# Minibinder side chains against a CARDB domain-containing protein

Target sequence: MIADFKSVVNLTERRGVATIAPSVIFSPQILNEQDNYLIIKKGSQINVTINIENQGNVSENNVPVKATYTIQGVAKAEVKETAIELINPSEQKSVTFSGFSAHPGKKCELKIEAGPVENEVLMSNNVVVFKIMMEK

Starting binder, 66 residues: EKEYIYAELNIDTEKFRKLSLKDKKKIVKQAVKELKKVLPVSDKEIEKFEETLLRYGQSYRFRKLR

The target was a CARDB domain-containing protein from Actinobacteria bacterium ADurb.Bin346. The binder's first strand paired with the target backbone between Ile2 and Asn10, flanked by two binder helices. Its third helix, a loop and its second strand lay around target Pro22, Asn125 and Gly56. All structures and binding outcomes here were computed, and none came from an assay.

Each candidate carried replacements in the working design, meaning the best binder up to that point.

## The paired strand and its surroundings

The first candidate changed binder Tyr6 to Arg and Ala7 to Val. Tyr6 had paired with the backbone of target Val8, packed against Asn10 and Arg14, and hydrogen-bonded to Asn57; Ala7 had touched target Phe5. Predicted affinity worsened greatly. No reliable pose emerged, so the new contacts were unknown, though a positive charge near target Arg14 may have been unwelcome.

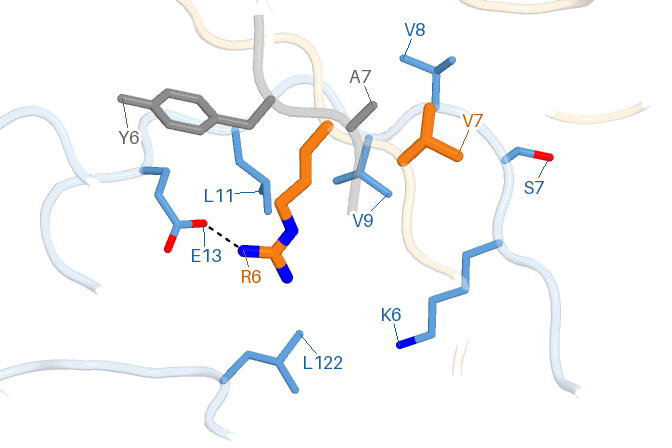
Tyr6 to Arg and Ala7 to Val near target Ser7, Val8 and Leu11, with old side chains gray, new ones orange and target residues blue. Only one of the repeated predictions is pictured each time, with dashes for its possible hydrogen bonds; the discussion ignores those that don't recur across predictions.

Next came Leu9 to Lys and Arg63 to Tyr. Leu9 had rested on target Phe5, while Arg63, on the second strand, had hydrogen-bonded to target Ser90 and the Gly56 backbone. Recognition was expected to deteriorate sharply, and the binding mode became uncertain. Lysine plausibly made a poor partner for the nonpolar ring.

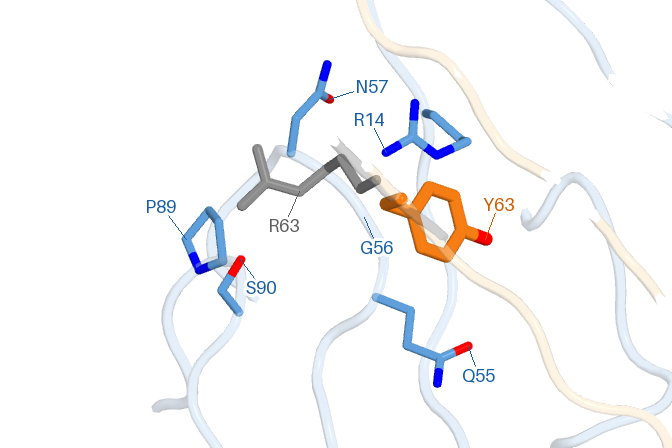
Arg63 to Tyr beside target Gly56, Asn57 and Ser90.

## The loop at target Thr19

Arg17 to Met, Leu35 to Trp and Gln58 to Ser went in together. The helical Arg17 and Leu35 had respectively grazed target Val129 and packed on Phe5. Loop residue Gln58 had hydrogen-bonded to target Thr19 and the backbones of Thr19 and Ala21, and leaned on Asn125. The set was judged likely to be very detrimental, with no dependable placement. Serine may have been too short for those bonds.

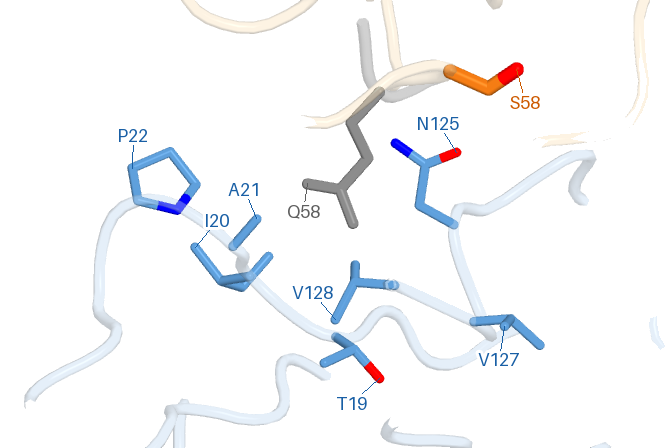
Gln58 to Ser among target Thr19, Ala21 and Asn125.

Another candidate combined Gln58 to Trp and Arg63 to His, at the hydrogen-bonding positions just described, with Asp12 to Val, in a loop that had paired with the target Ile2 backbone. Severe impairment was the probable result. The complex was unresolved, but tryptophan, like serine, lacked glutamine's amide.

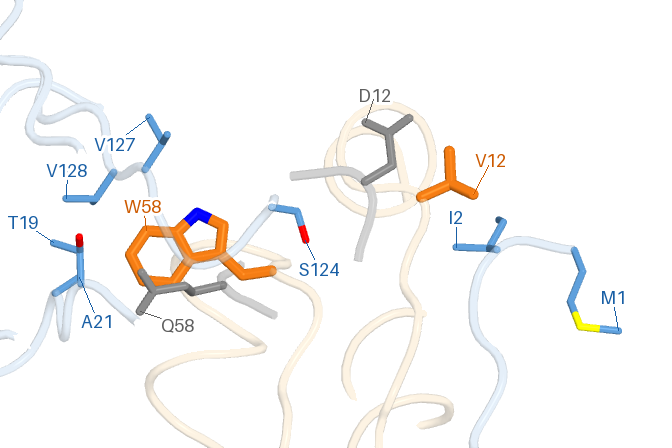
Gln58 to Trp and Asp12 to Val with target Ile2, Thr19 and Ala21.

## Around target Ile2 and Arg14

Glu8 to Ala was joined by Lys15 to Ser and Phe16 to His. On the first strand, Glu8 had paired with the target Lys6 backbone, salt-bridged to Arg14 and touched Met123. The two first-helix residues had covered target Ile2. Predicted affinity fell steeply and no pose was trustworthy, perhaps because Ile2 lost nonpolar cover.

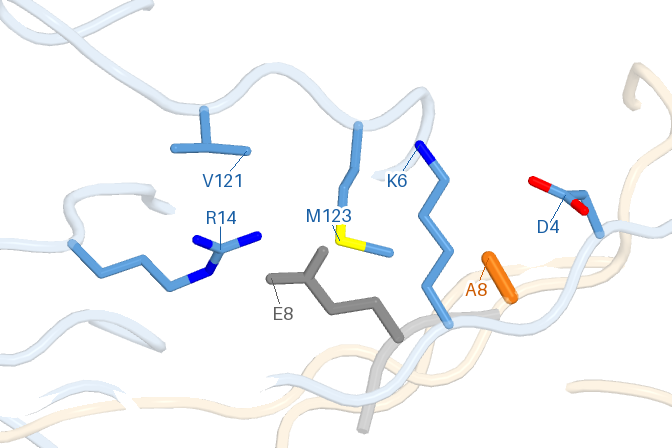
Glu8 to Ala, overlaid on the earlier pose, near target Lys6, Arg14 and Met123.

Lys15 to Leu, again over target Ile2, came with Ala31 to Leu, where the second helix had only brushed target Phe5. Modelled affinity worsened, without a settled pose. Position 31 may have had little room for a larger side chain.

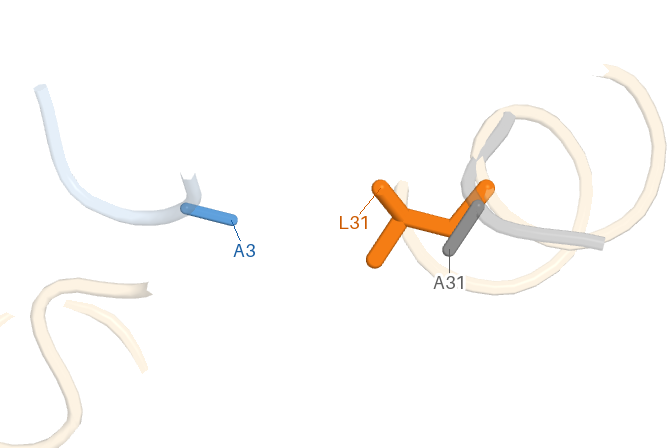
Ala31 to Leu, overlaid on the earlier pose, near target Ala3.

The following candidate made Lys15 to Trp, Arg55 to Tyr and Arg63 to Glu. The old residues had respectively packed on target Ile2, skimmed Glu33, and bonded to Gly56 and Ser90. Recognition was predicted to deteriorate badly. With no credible complex, bulk and charge effects could not be separated.

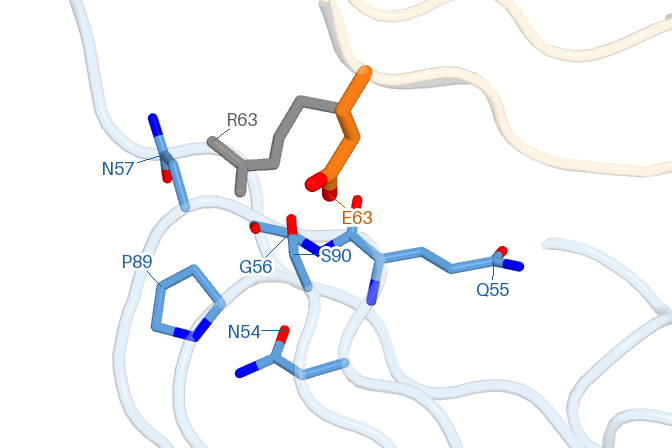
Arg63 to Glu, overlaid on the earlier pose, near target Gly56, Asn57 and Ser90.

Glu8 to Leu removed the charge facing target Arg14, alongside Ile11 to Val, where the strand had made a backbone hydrogen bond to target Ser124. The pair was rated as probably very harmful and could not be placed reliably. Position 8 may have preferred an acid near target Lys6 and Arg14.

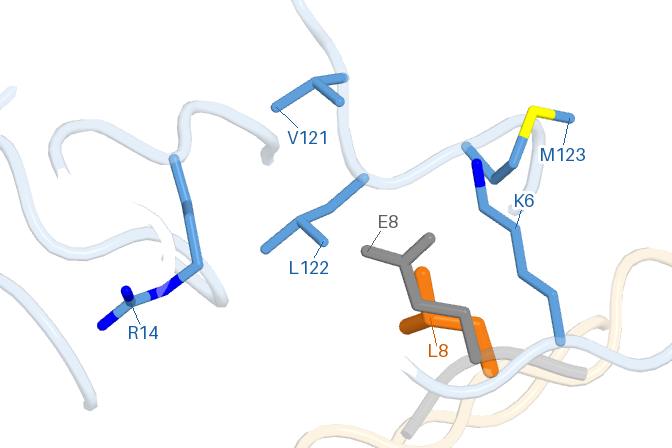
Glu8 to Leu near target Lys6, Arg14 and Met123.

## The Pro22 patch and the strand edge

Glu8 to Val, at that same salt bridge, accompanied Tyr56 to Trp and Ser59 to Thr. Tyr56, on the third helix, had packed on target Ala21, Pro22 and Phe130; loop residue Ser59 had hydrogen-bonded to target Ser124 and Asn125. The prediction was impaired binding, with the pose in doubt. The acid was again missing, though either enlarged side chain could also have interfered.

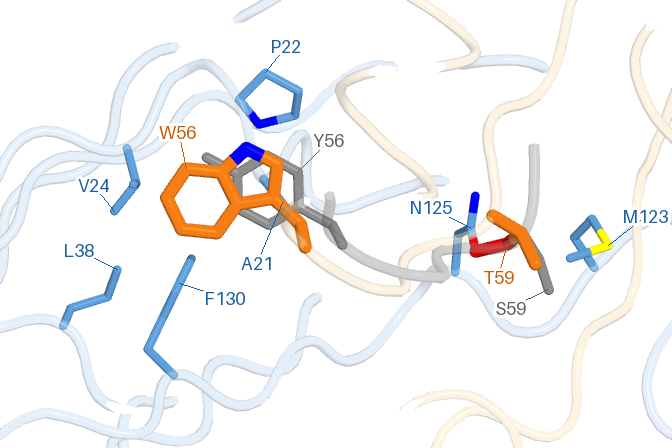
Tyr56 to Trp and Ser59 to Thr with target Pro22, Asn125 and Phe130.

Ile5 to Leu, Ala7 to His and Tyr60 to His altered both strands. Ile5 had grazed target Val8 and Val9, Ala7 had met Phe5, and Tyr60 had lightly touched Glu53, Gln55, Met123 and Asn125. Predicted affinity dropped a long way, leaving no clear pose. Histidine, like valine earlier, may have crowded position 7.

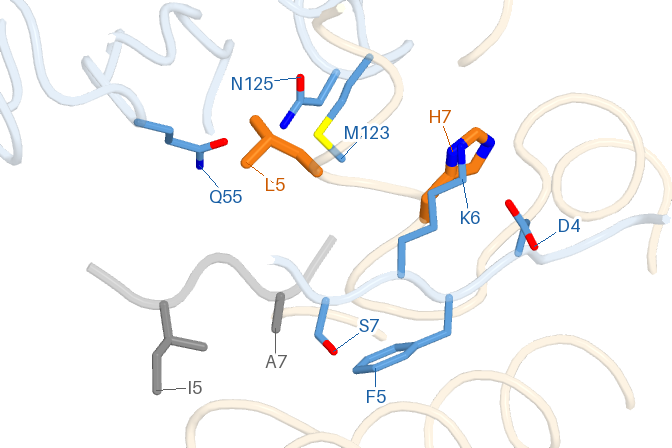
Ile5 to Leu and Ala7 to His, overlaid on the earlier pose, near target Phe5, Lys6 and Ser7.

Asn10 to His was tried with Ile27 to Ala. Binder Asn10 had paired with the target Asp4 backbone, and the helical Ile27 had barely reached target Ile2 and Ala3. Computed affinity declined and the placement was unreliable. The old contacts offered no clear explanation.

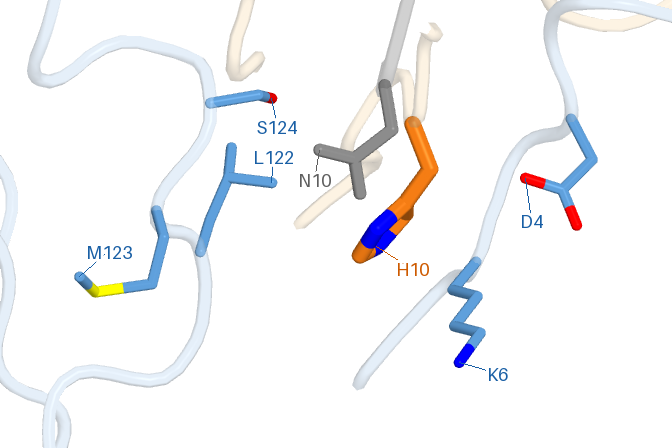
Asn10 to His near target Asp4, Lys6 and Met123.

Glu3 to Phe and Leu9 to Pro followed. Glu3, in the opening loop, had lain against target Val9 and Leu11, and Leu9 against Phe5. Recognition was expected to weaken, and no convincing complex formed. Proline lacks a backbone NH and may have distorted the strand.

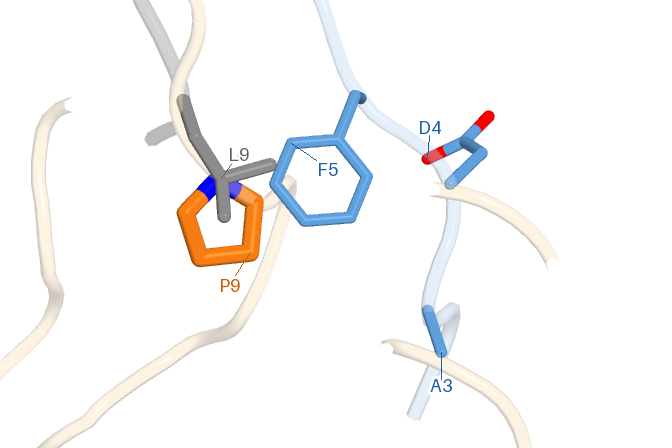
Leu9 to Pro beside target Ala3, Asp4 and Phe5.

## Near target Asn10, Asn57 and Asn125

Glu3 to Leu and Arg63 to Ile replaced the charged residues that had contacted target Val9 and Leu11, and Gly56 and Ser90, respectively. The pair was predicted to be highly beneficial and became the working design.

Leu3 packed on target Asn10, and Ile63 on Gly56 and Asn57. Binder Tyr4 gained a backbone hydrogen bond to target Leu11 and packing on Asn57. Binder Tyr6 traded its contacts with target Asn10 and Asn57 for Leu11, and Glu8 lost its Arg14 bridge. The nonpolar side chains may have let this end settle and extend the strand pairing, although neither was tested alone.

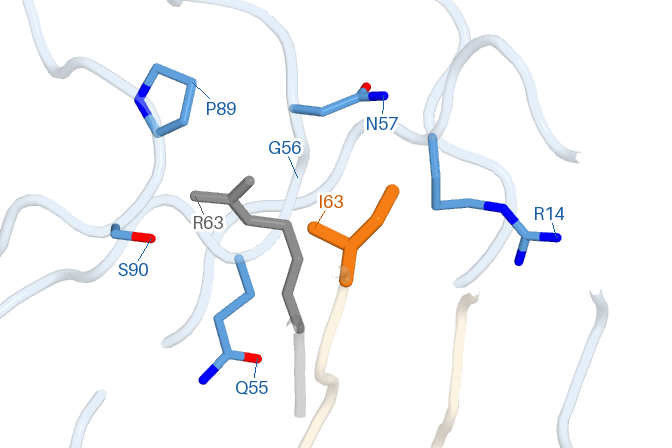
Arg63 to Ile near target Gly56, Asn57 and Ser90.

On that background came Ile5 to Val, Gln58 to Leu and Ser59 to Ala. Ile5 had been packing on target Val9, Gln58 had kept its bonds to Thr19 and Ala21, and Ser59 had a backbone bond to Asn125. Heavy impairment was probable, with no secure pose. Leucine could not have supplied the amide's hydrogen bonds.

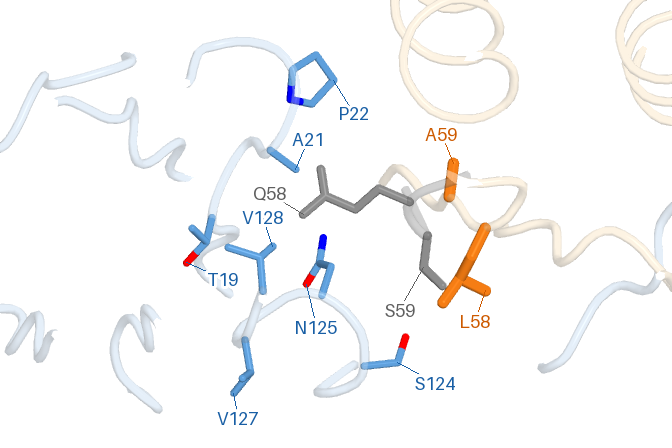
Gln58 to Leu and Ser59 to Ala near target Thr19, Ala21 and Asn125.

Tyr6 to Gly was paired with Thr52 to Trp. The tyrosine had been packing on target Leu11 and Arg14, and the third-helix threonine on Pro22. Predicted affinity plunged and the pose was indeterminate. Glycine removed the ring and may have loosened the strand, while tryptophan may have been too bulky.

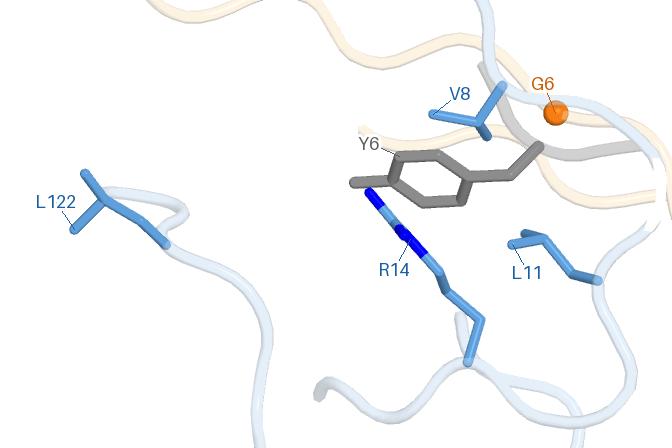
Tyr6 to Gly near target Val8, Leu11 and Arg14.

Tyr4 to Gln came with Ile63 to Val. Tyr4 had paired with the backbones of target Asn10 and Leu11 and packed on Leu11, Thr12 and Asn57; Ile63 had covered Gly56 and Asn57. Modelled affinity worsened greatly.

Gln4 kept the backbone bonds and hydrogen-bonded to target Asn57, but lost the ring's packing. Val63 retained both partners. Binder Ile5 left target Val9 and binder Arg66 lost a bond to target Asn10, while the bridge from Glu8 to target Arg14 returned. Lost aromatic packing seemed the likeliest cause, though the smaller valine could have contributed.

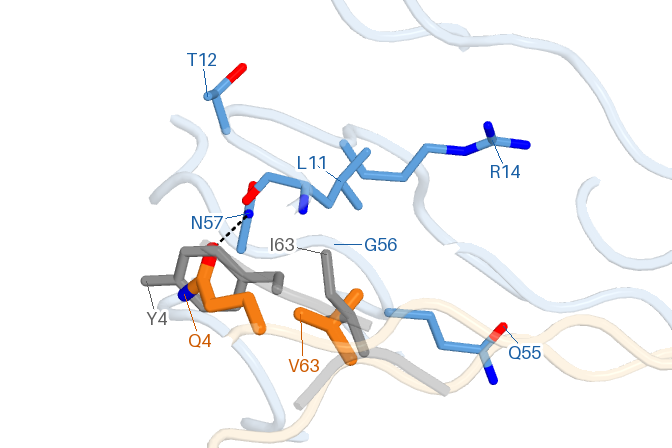
Tyr4 to Gln and Ile63 to Val with target Leu11, Thr12, Gly56 and Asn57.

## The helices over target Phe5 and Pro22

Ala31 to Gly, Glu34 to Phe and Thr52 to Ser were combined. Ala31 had brushed target Phe5, Glu34 had packed on it, and Thr52 had touched Pro22. Recognition was predicted to improve, and all three were carried forward.

Phe34 spread across target Phe5, Lys6 and Ser7, while Gly31 and Ser52 kept their predecessors' contacts. Binder Asn10, Asp12 and Tyr60 gained packing on target Asp4, Ile2 and Ile20, respectively. Binder Ala7 and Leu35 withdrew from target Phe5, and Arg17 lost a salt bridge to target Glu33. An aromatic ring plausibly suited Phe5 better than an acid did, but the credit could not be divided.

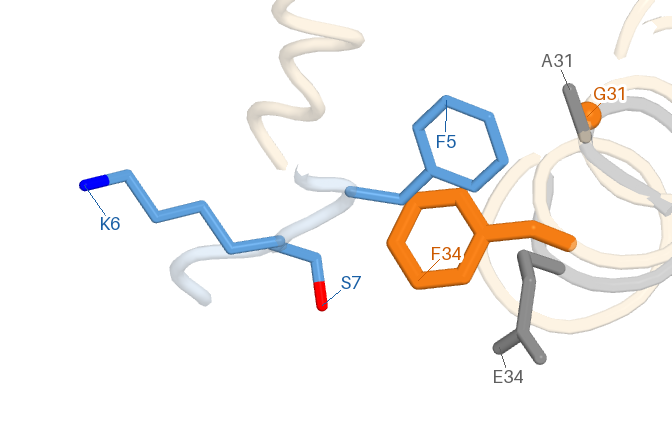
Glu34 to Phe and Ala31 to Gly over target Phe5, Lys6 and Ser7.

## What the target favored

The best design carried Leu3, Gly31, Phe34, Ser52 and Ile63. It had a confidently modelled interface and far better predicted binding than the start.

Final binder: EKLYIYAELNIDTEKFRKLSLKDKKKIVKQGVKFLKKVLPVSDKEIEKFEESLLRYGQSYRFIKLR

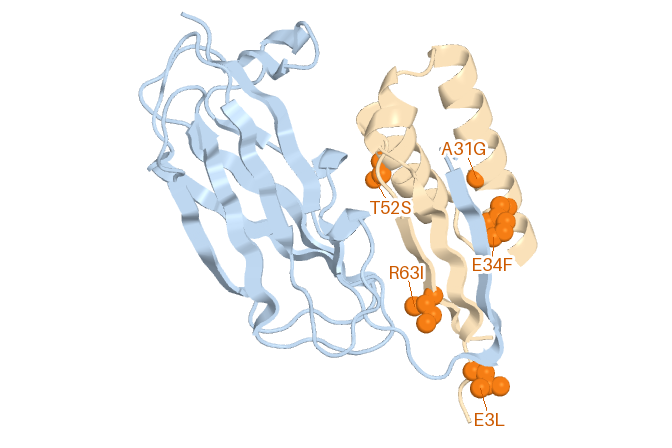
The final complex, with the target pale blue, the binder pale orange and side chains differing from the start as orange spheres.

The predictions favored an intact binder strand along target Ile2 to Leu11, with tyrosines at binder positions 4 and 6. They favored Leu9 and Phe34 over target Phe5, Lys15 and Phe16 over target Ile2, and Leu3 and Ile63 as nonpolar partners for target Asn10 and Asn57. Binder Tyr56 covered target Pro22.

The preferred polar residues were binder Gln58, bonding to target Thr19 and Ala21, and Glu8, which ended up bridging to target Lys6. Binder Arg61, never replaced, bonded to target Gln55, Glu120, Asn125 and Asn126 in the final model.

The predictions argued against proline or glycine in the paired strand, larger side chains at binder positions 7, 31 and 52, and losing the amide at 58, the acid at 8 or either strand tyrosine at 4 and 6. Since every candidate combined replacements, each preference remained an inference.